Interviewer: The target is a sulfurtransferase from Cytophagales.

Target sequence: MKQIIEIELFDIEKLKNFLVVDIREREEFLEKNIGGINIPAHEITTRIAEIEAKENLVIVCSNGLRSSIMARVIHKKIPTANVYHLSEGIFQ

Starting nanobody, numbered sequentially: EVQLVESGGGLVQPGGSLTLSCAASGSTLIIPLMAWYRQAPGKKRELVAEITLELLTSYMDSVKGRFTISRDNAKNSVYLQMNSLRAEDTAVYYCAALTIDDDFDVPYHWGQGTLVTVSS

Backbone model:
């Protein structure tokens, strides 16, 4: 089983061919974000199919705590994906 | 299994105050994040406020300055102090607990909700 790779915001510049999965609420995402798809954390398990085909996923939230848990959920649901977690969140 | 019990909802006039409480119990006593969500009729459930085990907080914009989330880690309880209530705050309020490594398929545990009605 692949390890979840912990990264910081600066490290995203080094990634290619990836999708950011922002697990914050819709209004937070609309106000300010770093791109990608917005799936609020409480909707992840029911909406997993929207990201299931992607090889490289970067899981983010404001401070990294919720996304740490959701990265584990996503990793379990899509074991073939390379899962990266923005450990300090998008607002450091 | 984490179980959440909310209390404190009720009917209040605009400008009034209420305090919501939620107590968590179960086999897991470490809960890294607790939160309050709400759902008004015909709307999606939305995150109102959250608080980490380290007492870091976050609020939705429309409640900033009016609502205060707090938690008592010894009691595994979370509170929402709601001041300056408005009609748009009318909703069923849900306590939530986000757990680590306890249930990967159901990482969110929910209470049954408590109704807050703000009417003139």
């Amino acid at each position: 089983m692949k390890q979840i790779i912990e990264i910081e915001l600066f490290d995203i510049e080094k990634l290619k061919n990836f999708l950011v999965v922002d697990i914050r609420e819709r209004e937070e995402f609309l106000e300010k974000n770093i791109g990608g798809i917005n799936i609020p954390a409480h909707e992840i398990t029911t909406r997993i199919a929207e990201i299931e085909a992607k090889e490289n996923l970067v899981i983010v939230c404001s401070n990294g705590l919720r996304s740490s848990i959701m990265a584990r959920v996503i990793h379990k649901k899509i074991p073939t994906a390379n899962v990266y977690h923005l450990s300090e969140g998008i607002f450091q | 299994e984490v179980q959440l019990v909310e209390s404190g909802g009720g009917l209040v006039q605009p400008g009034g105050s209420l305090t919501l409480s939620c107590a968590a119990s179960g086999s897991t006593l470490i809960i890294p994040l607790m939160a309050w969500y709400r759902q008004a009729p015909g709307k999606k459930r939305e995150l109102v406020a959250e608080i980490t085990l380290e007492l870091l907080t976050s609020y939705m914009d429309s409640v900033k300055g009016r609502f205060t989330i707090s938690r008592d880690n010894a009691k595994n309880s979370v509170y929402l102090q709601m001041n300056s209530l408005r009609a748009e705050d009318t909703a069923v309020y849900y306590c939530a607990a986000l757990t680590i490594d306890d249930d990967f398929d159901v990482p969110y545990h929910w209470g049954q909700g408590t109704l807050v009605t703000v009417s003139s």

Designer: All structures and binding effects discussed here are computed predictions, not measurements.

Interviewer: What does Phe104Met/Asp105Gln/Tyr108Glu do in the binder's CDR3?

Designer: Predicted binding is about level, so the start remains our template, the design each round builds on. The pose shifts, with Met104 lying against the target's Val73, Lys76 and Lys77. Position 105 loses its salt bridge to target Lys77 while Glu108 gains one to target Arg66, so gains may offset losses.

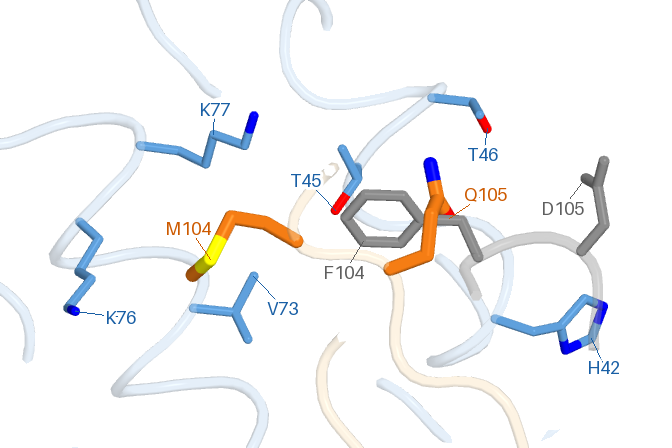
Phe104Met/Asp105Gln near target Thr45, Val73, Lys76 and Lys77, with old side chains gray, new ones orange and target residues blue. These views use one predicted model apiece and draw its polar contacts as dashes; the text goes by what most predictions agree on, which may be fewer bonds.

Interviewer: And Leu56Lys/Ser58Gly/Pro107Ser?

Designer: It comes out far ahead in the prediction and becomes the template. In CDR2, Lys56 rests on target Leu65, where leucine had no steady contact. Ser107 gives up proline's packing on target Met70 and Val73, the pose shifts, and framework residues Tyr37 and Lys44 reach target Glu28 and Glu27. No single swap can take the credit.

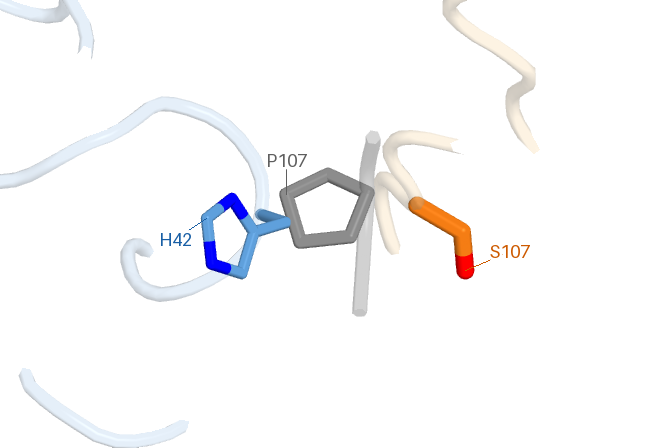
Pro107Ser beside target His42, with the old binder laid onto the new pose.

Interviewer: What about Glu54Asp in CDR2?

Designer: The predicted effect is neutral, and Glu54 stays. Neither acid makes steady contact with the target, so side-chain length probably matters little here.

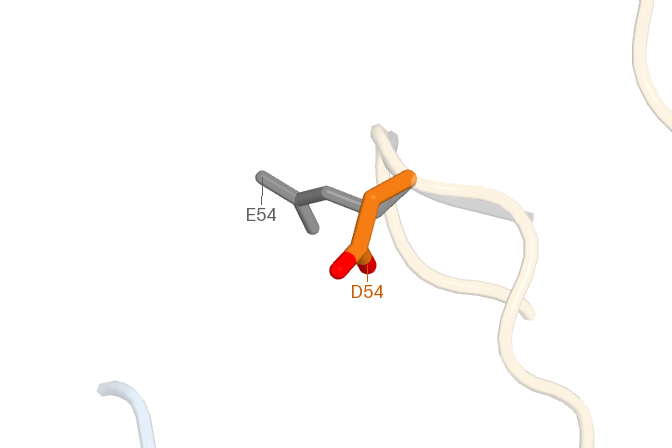
Glu54Asp, with no target residue close enough to draw.

Interviewer: How does Phe104Leu fare?

Designer: It is a better predicted binder and the new template. Leucine keeps the packing on target Lys76, and the binder's Arg45 gains a backbone hydrogen bond to target Glu27, though a hydrogen bond and a salt bridge to target Lys77 disappear. A smaller hydrophobic group may suffice against lysine's hydrocarbon stem, but the contacts don't clearly explain the gain.

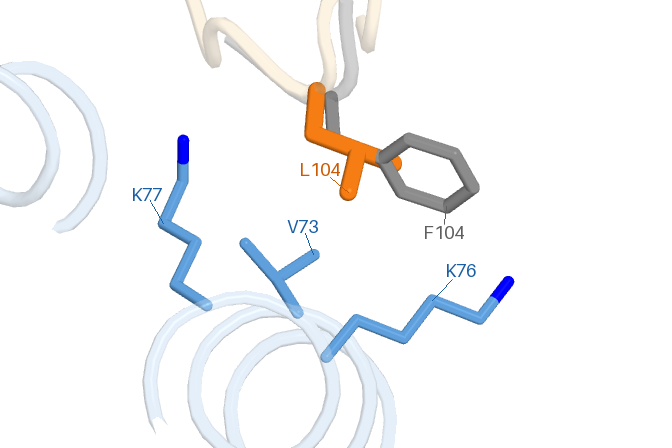
Phe104Leu near target Val73, Lys76 and Lys77.

Interviewer: What happens with Glu50Arg/Asp103Lys/Leu104Asp?

Designer: It is far inferior by the score, and no reliable pose emerges. The template's Glu50, in CDR2, forms a salt bridge with target Arg66 and hydrogen-bonds to target Asn63. Arginine there could repel Arg66, and Asp104 removes a hydrophobic partner for target Lys76, but these effects can't be separated.

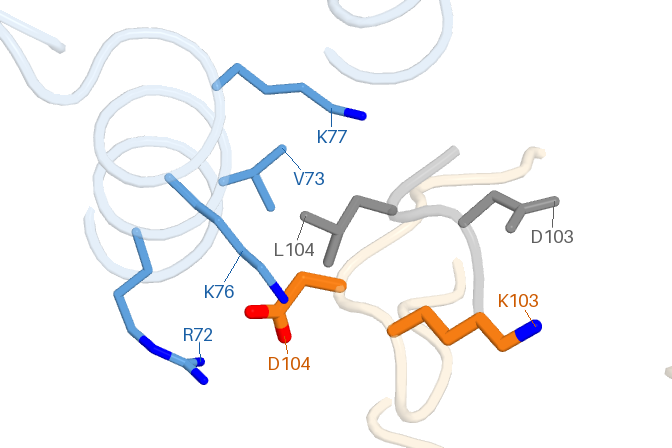
Asp103Lys/Leu104Asp near target Arg72, Val73, Lys76 and Lys77.

Interviewer: And Gly58Pro?

Designer: That is expected to reduce affinity sharply. Glycine only grazes target Asn63 and Leu65, whereas proline presses against both, and the binder's Tyr37 and Arg45 lose their bonds to target Glu28 and Glu27. Added bulk or a constrained backbone may keep the framework from settling.

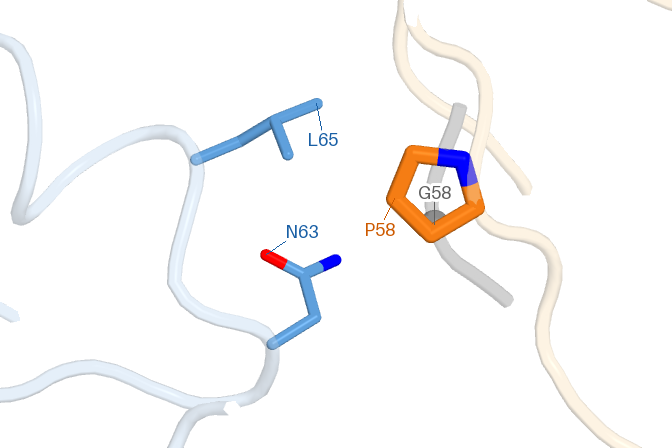
Gly58Pro beside target Asn63 and Leu65.

Interviewer: What comes of Lys56Arg/Thr57Ser/Val106Leu?

Designer: It falls far behind in the prediction. The binder's Val106 nestles among target Ala41, His42, Met70 and Val73, and leucine keeps only Ala41 and Met70. Arg56 loosens the contact with target Leu65, which position 57 skims either way. Lost packing may outweigh the new bonds to target Lys77.

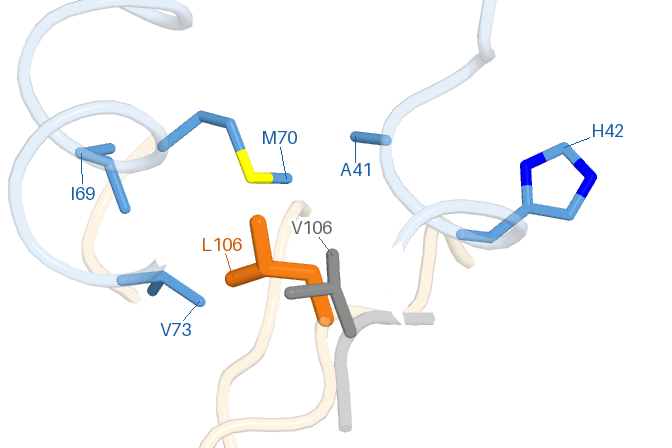
Val106Leu among target Ala41, His42, Ile69, Met70 and Val73.

Interviewer: How about Glu50Tyr/Leu98Asp/Leu104Lys?

Designer: The predicted effect is strongly negative, and the binder can't be placed with confidence. Tyr50 cannot form a salt bridge with target Arg66, Asp98 would bring charge near target Ile69, and Lys104 would face target Lys76. Any of these could contribute.

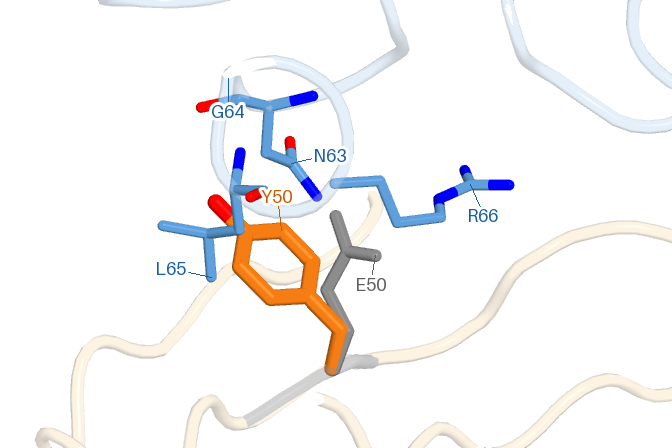
Glu50Tyr laid onto the earlier pose, near target Asn63, Leu65 and Arg66.

Interviewer: What does Pro32Ile do in CDR1?

Designer: It makes a much poorer predicted binder. Isoleucine leans on target Ile69, which proline only brushed, but the binder's Leu33 loses Ile69 and its Val106 loses target His42. The new contact seems to come at the expense of existing ones.

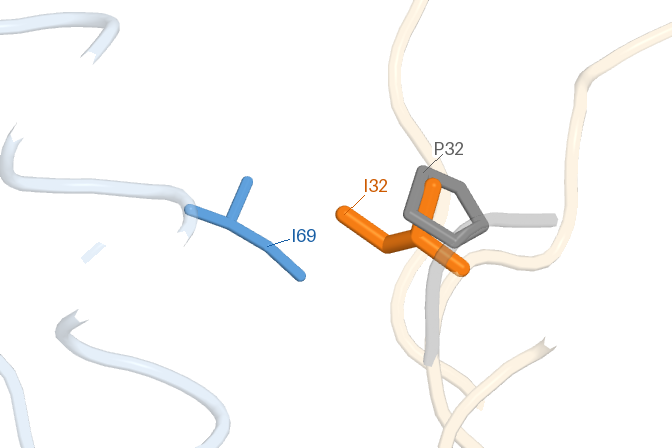
Pro32Ile beside target Ile69.

Interviewer: And Asp105Leu?

Designer: The score is about even, so Asp105 stays. Leucine still sits against target Thr45 without aspartate's hydrogen bond, suggesting that this bond is dispensable.

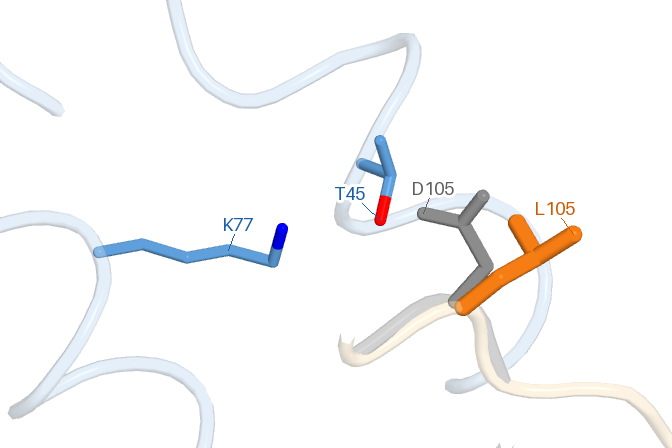
Asp105Leu near target Thr45 and Lys77.

Interviewer: Where does Tyr108Thr land?

Designer: It is superior by the score and becomes the template. Tyrosine only skims target Glu25, His42 and Arg66, and threonine stays lightly in touch with the first two. No new contact explains the gain; perhaps the large ring is awkward to accommodate.

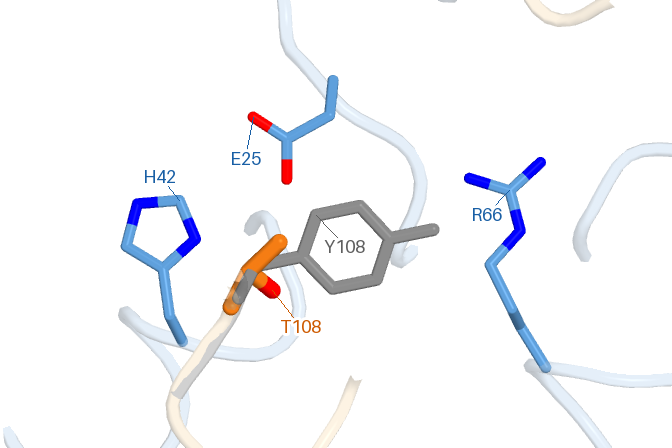
Tyr108Thr near target Glu25, His42 and Arg66.

Interviewer: What about Lys56Arg/Asp105Asn/Thr108Lys?

Designer: This round comes out behind in the prediction. Arg56 still covers target Leu65, and Asn105 keeps the hydrogen bond to target Thr45 but loses the packing. Lys108 forms a salt bridge with target Glu25 yet lies near target Arg66, where repulsion may cancel the benefit.

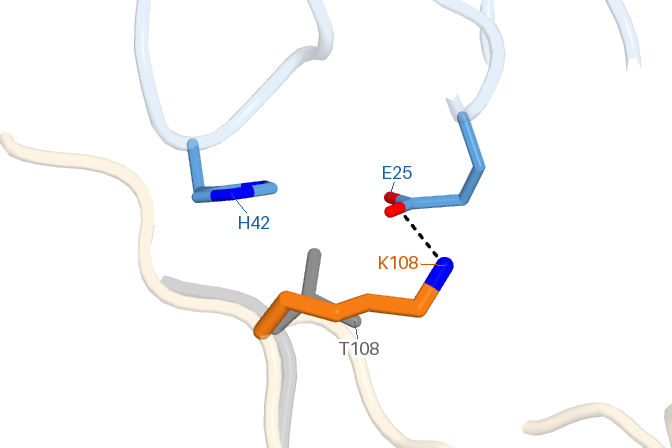
Thr108Lys beside target Glu25 and His42.

Interviewer: And Thr108Val?

Designer: Predicted affinity is essentially unchanged, and Thr108 stays. The similarly shaped valine makes the same glancing contacts with target Glu25 and His42, so size appears to matter more than the hydroxyl.

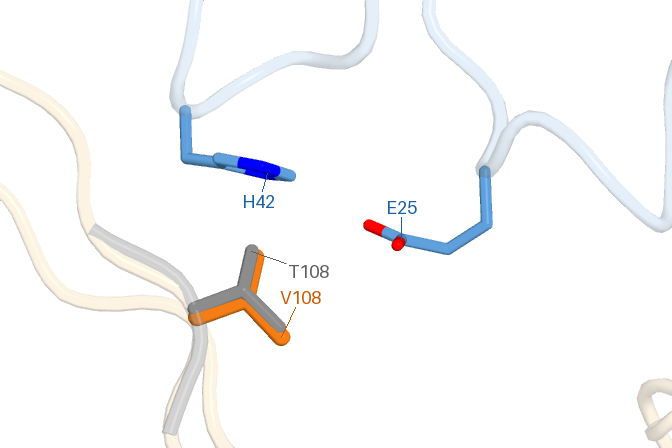
Thr108Val beside target Glu25 and His42.

Interviewer: How does Glu50Gln do?

Designer: It is expected to reduce affinity. Glutamine keeps the contacts with target Asn63 and Leu65, but the salt bridge to target Arg66 becomes a neutral hydrogen bond, and the binder's Met60 leaves target Phe91. Since the shape hardly changes, the negative charge probably matters.

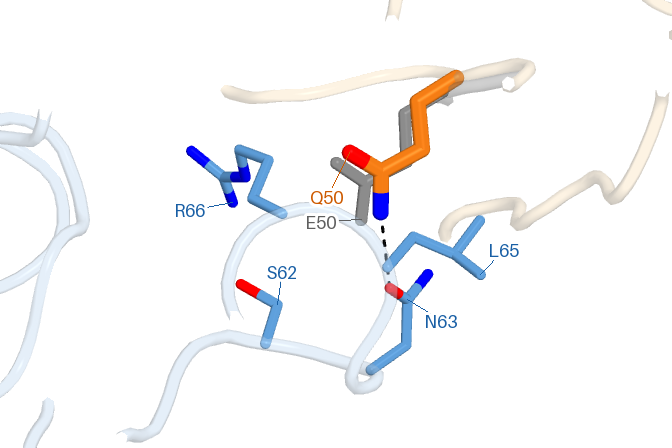
Glu50Gln near target Ser62, Asn63, Leu65 and Arg66.

Interviewer: What follows from Gly58His?

Designer: A far poorer predicted binder. Histidine gains a hydrogen bond to target Asn63, but the binder's Tyr37 and Lys44 come away from target Glu28 and Glu27. As with proline, filling this space apparently costs framework contacts.

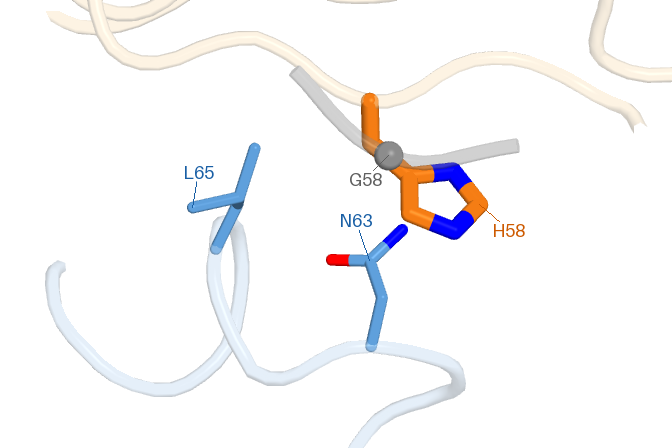
Gly58His beside target Asn63 and Leu65.

Interviewer: And Pro32Ile/Lys56Ile/Thr108Tyr?

Designer: By the score, it is greatly inferior. Ile56 retains target Leu65 and Tyr108 hydrogen-bonds to target Arg66, but Ile32 again takes over target Ile69 from the binder's Leu33. Ile32 and Tyr108 each ranked lower in single-swap comparisons, so Ile56 need not be to blame.

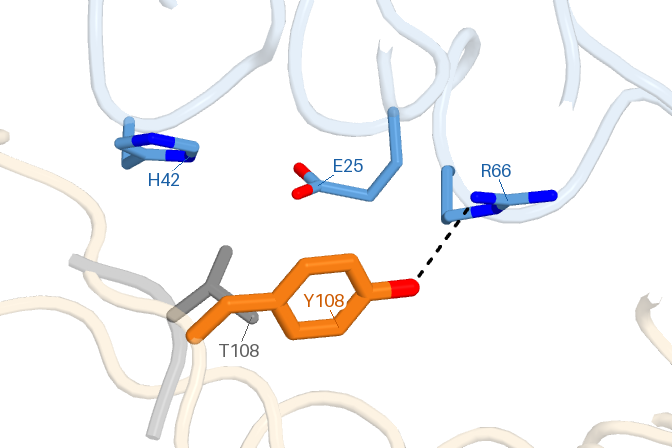
Thr108Tyr near target Glu25, His42 and Arg66.

Interviewer: What happens with Thr52Ile/Gly58Ser/Val106His?

Designer: The prediction puts it far behind, without a dependable pose. Histidine may be too large and polar for valine's niche by target Met70 and Val73, while the two CDR2 swaps could crowd target Leu65.

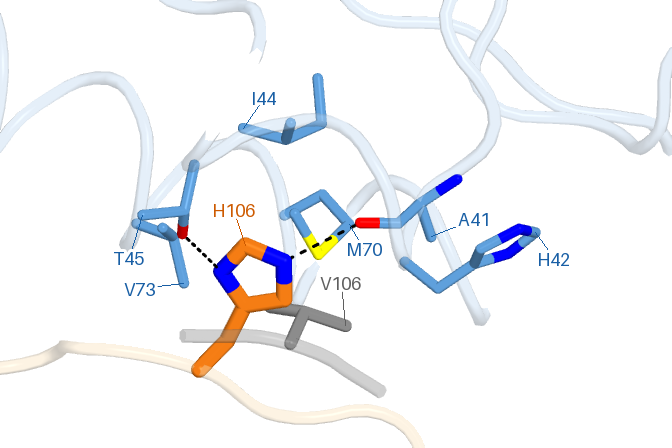
Val106His among target Ala41, His42, Met70 and Val73.

Interviewer: How about Thr28Asp/Pro32Ala/Thr108Asp?

Designer: Its predicted effect is large and negative. Position 28 has no steady contact either way, and Ala32 meets target Ile69. Asp108 hydrogen-bonds to target His42 but sits close to target Glu25, and the binder's Met60 loses target Phe91. Repulsion between the acids is one plausible cause.

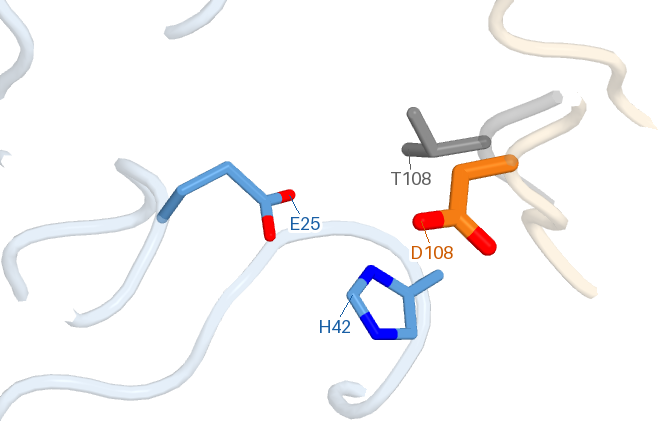
Thr108Asp beside target Glu25 and His42.

Interviewer: And Pro32Leu?

Designer: It roughly ties in the prediction, so Pro32 stays. Leucine reaches target Ile69 without dislodging the binder's Leu33, although Val106 loses target Val73. Isoleucine's trouble may therefore be its branching next to the backbone, as the two are the same size.

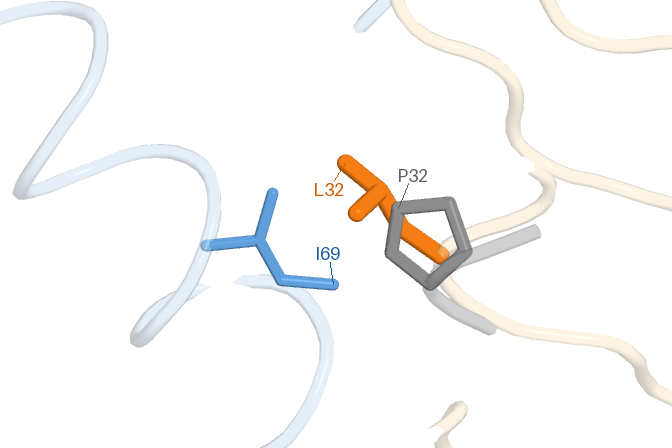
Pro32Leu beside target Ile69.

Interviewer: Which design ranks highest overall?

Designer: The template carrying Leu56Lys/Ser58Gly/Phe104Leu/Pro107Ser/Tyr108Thr. It is a far better predicted binder than the start, with a confidently modelled interface.

Its sequence: EVQLVESGGGLVQPGGSLTLSCAASGSTLIIPLMAWYRQAPGKKRELVAEITLELKTGYMDSVKGRFTISRDNAKNSVYLQMNSLRAEDTAVYYCAALTIDDDLDVSTHWGQGTLVTVSS

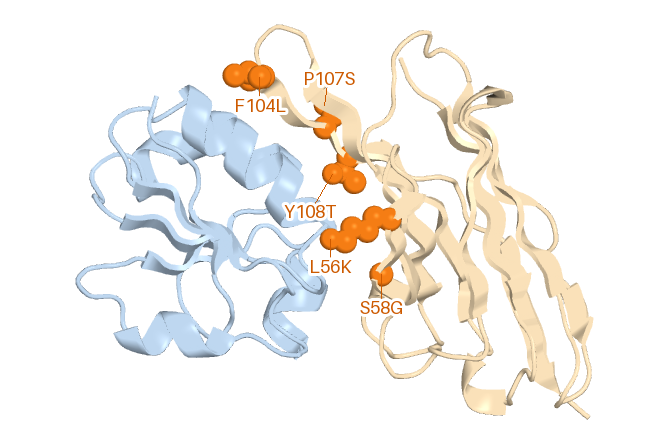
The final complex, with the target pale blue, the binder pale orange and side chains that differ from the start as orange spheres.

Interviewer: What does this target want from a binder?

Designer: The predictions favor an acid at binder position 50 facing target Arg66, with Leu33, Thr52 and Lys56 gathered around target Leu65. Glycine at 58 seems to let the framework's Tyr37, Lys44 and Arg45 reach target Glu28 and Glu27. In CDR3, they favor leucine at 104 against target Lys76, a small uncharged residue at 108, and valine at 106 by target Met70 and Val73, though 106 changes only alongside other swaps. Positions 54 and 105 look tolerant.

They argue against removing the charge at 50, adding bulk at 58 or placing isoleucine at 32, and less certainly against enlarging 106 or putting a charge at 108.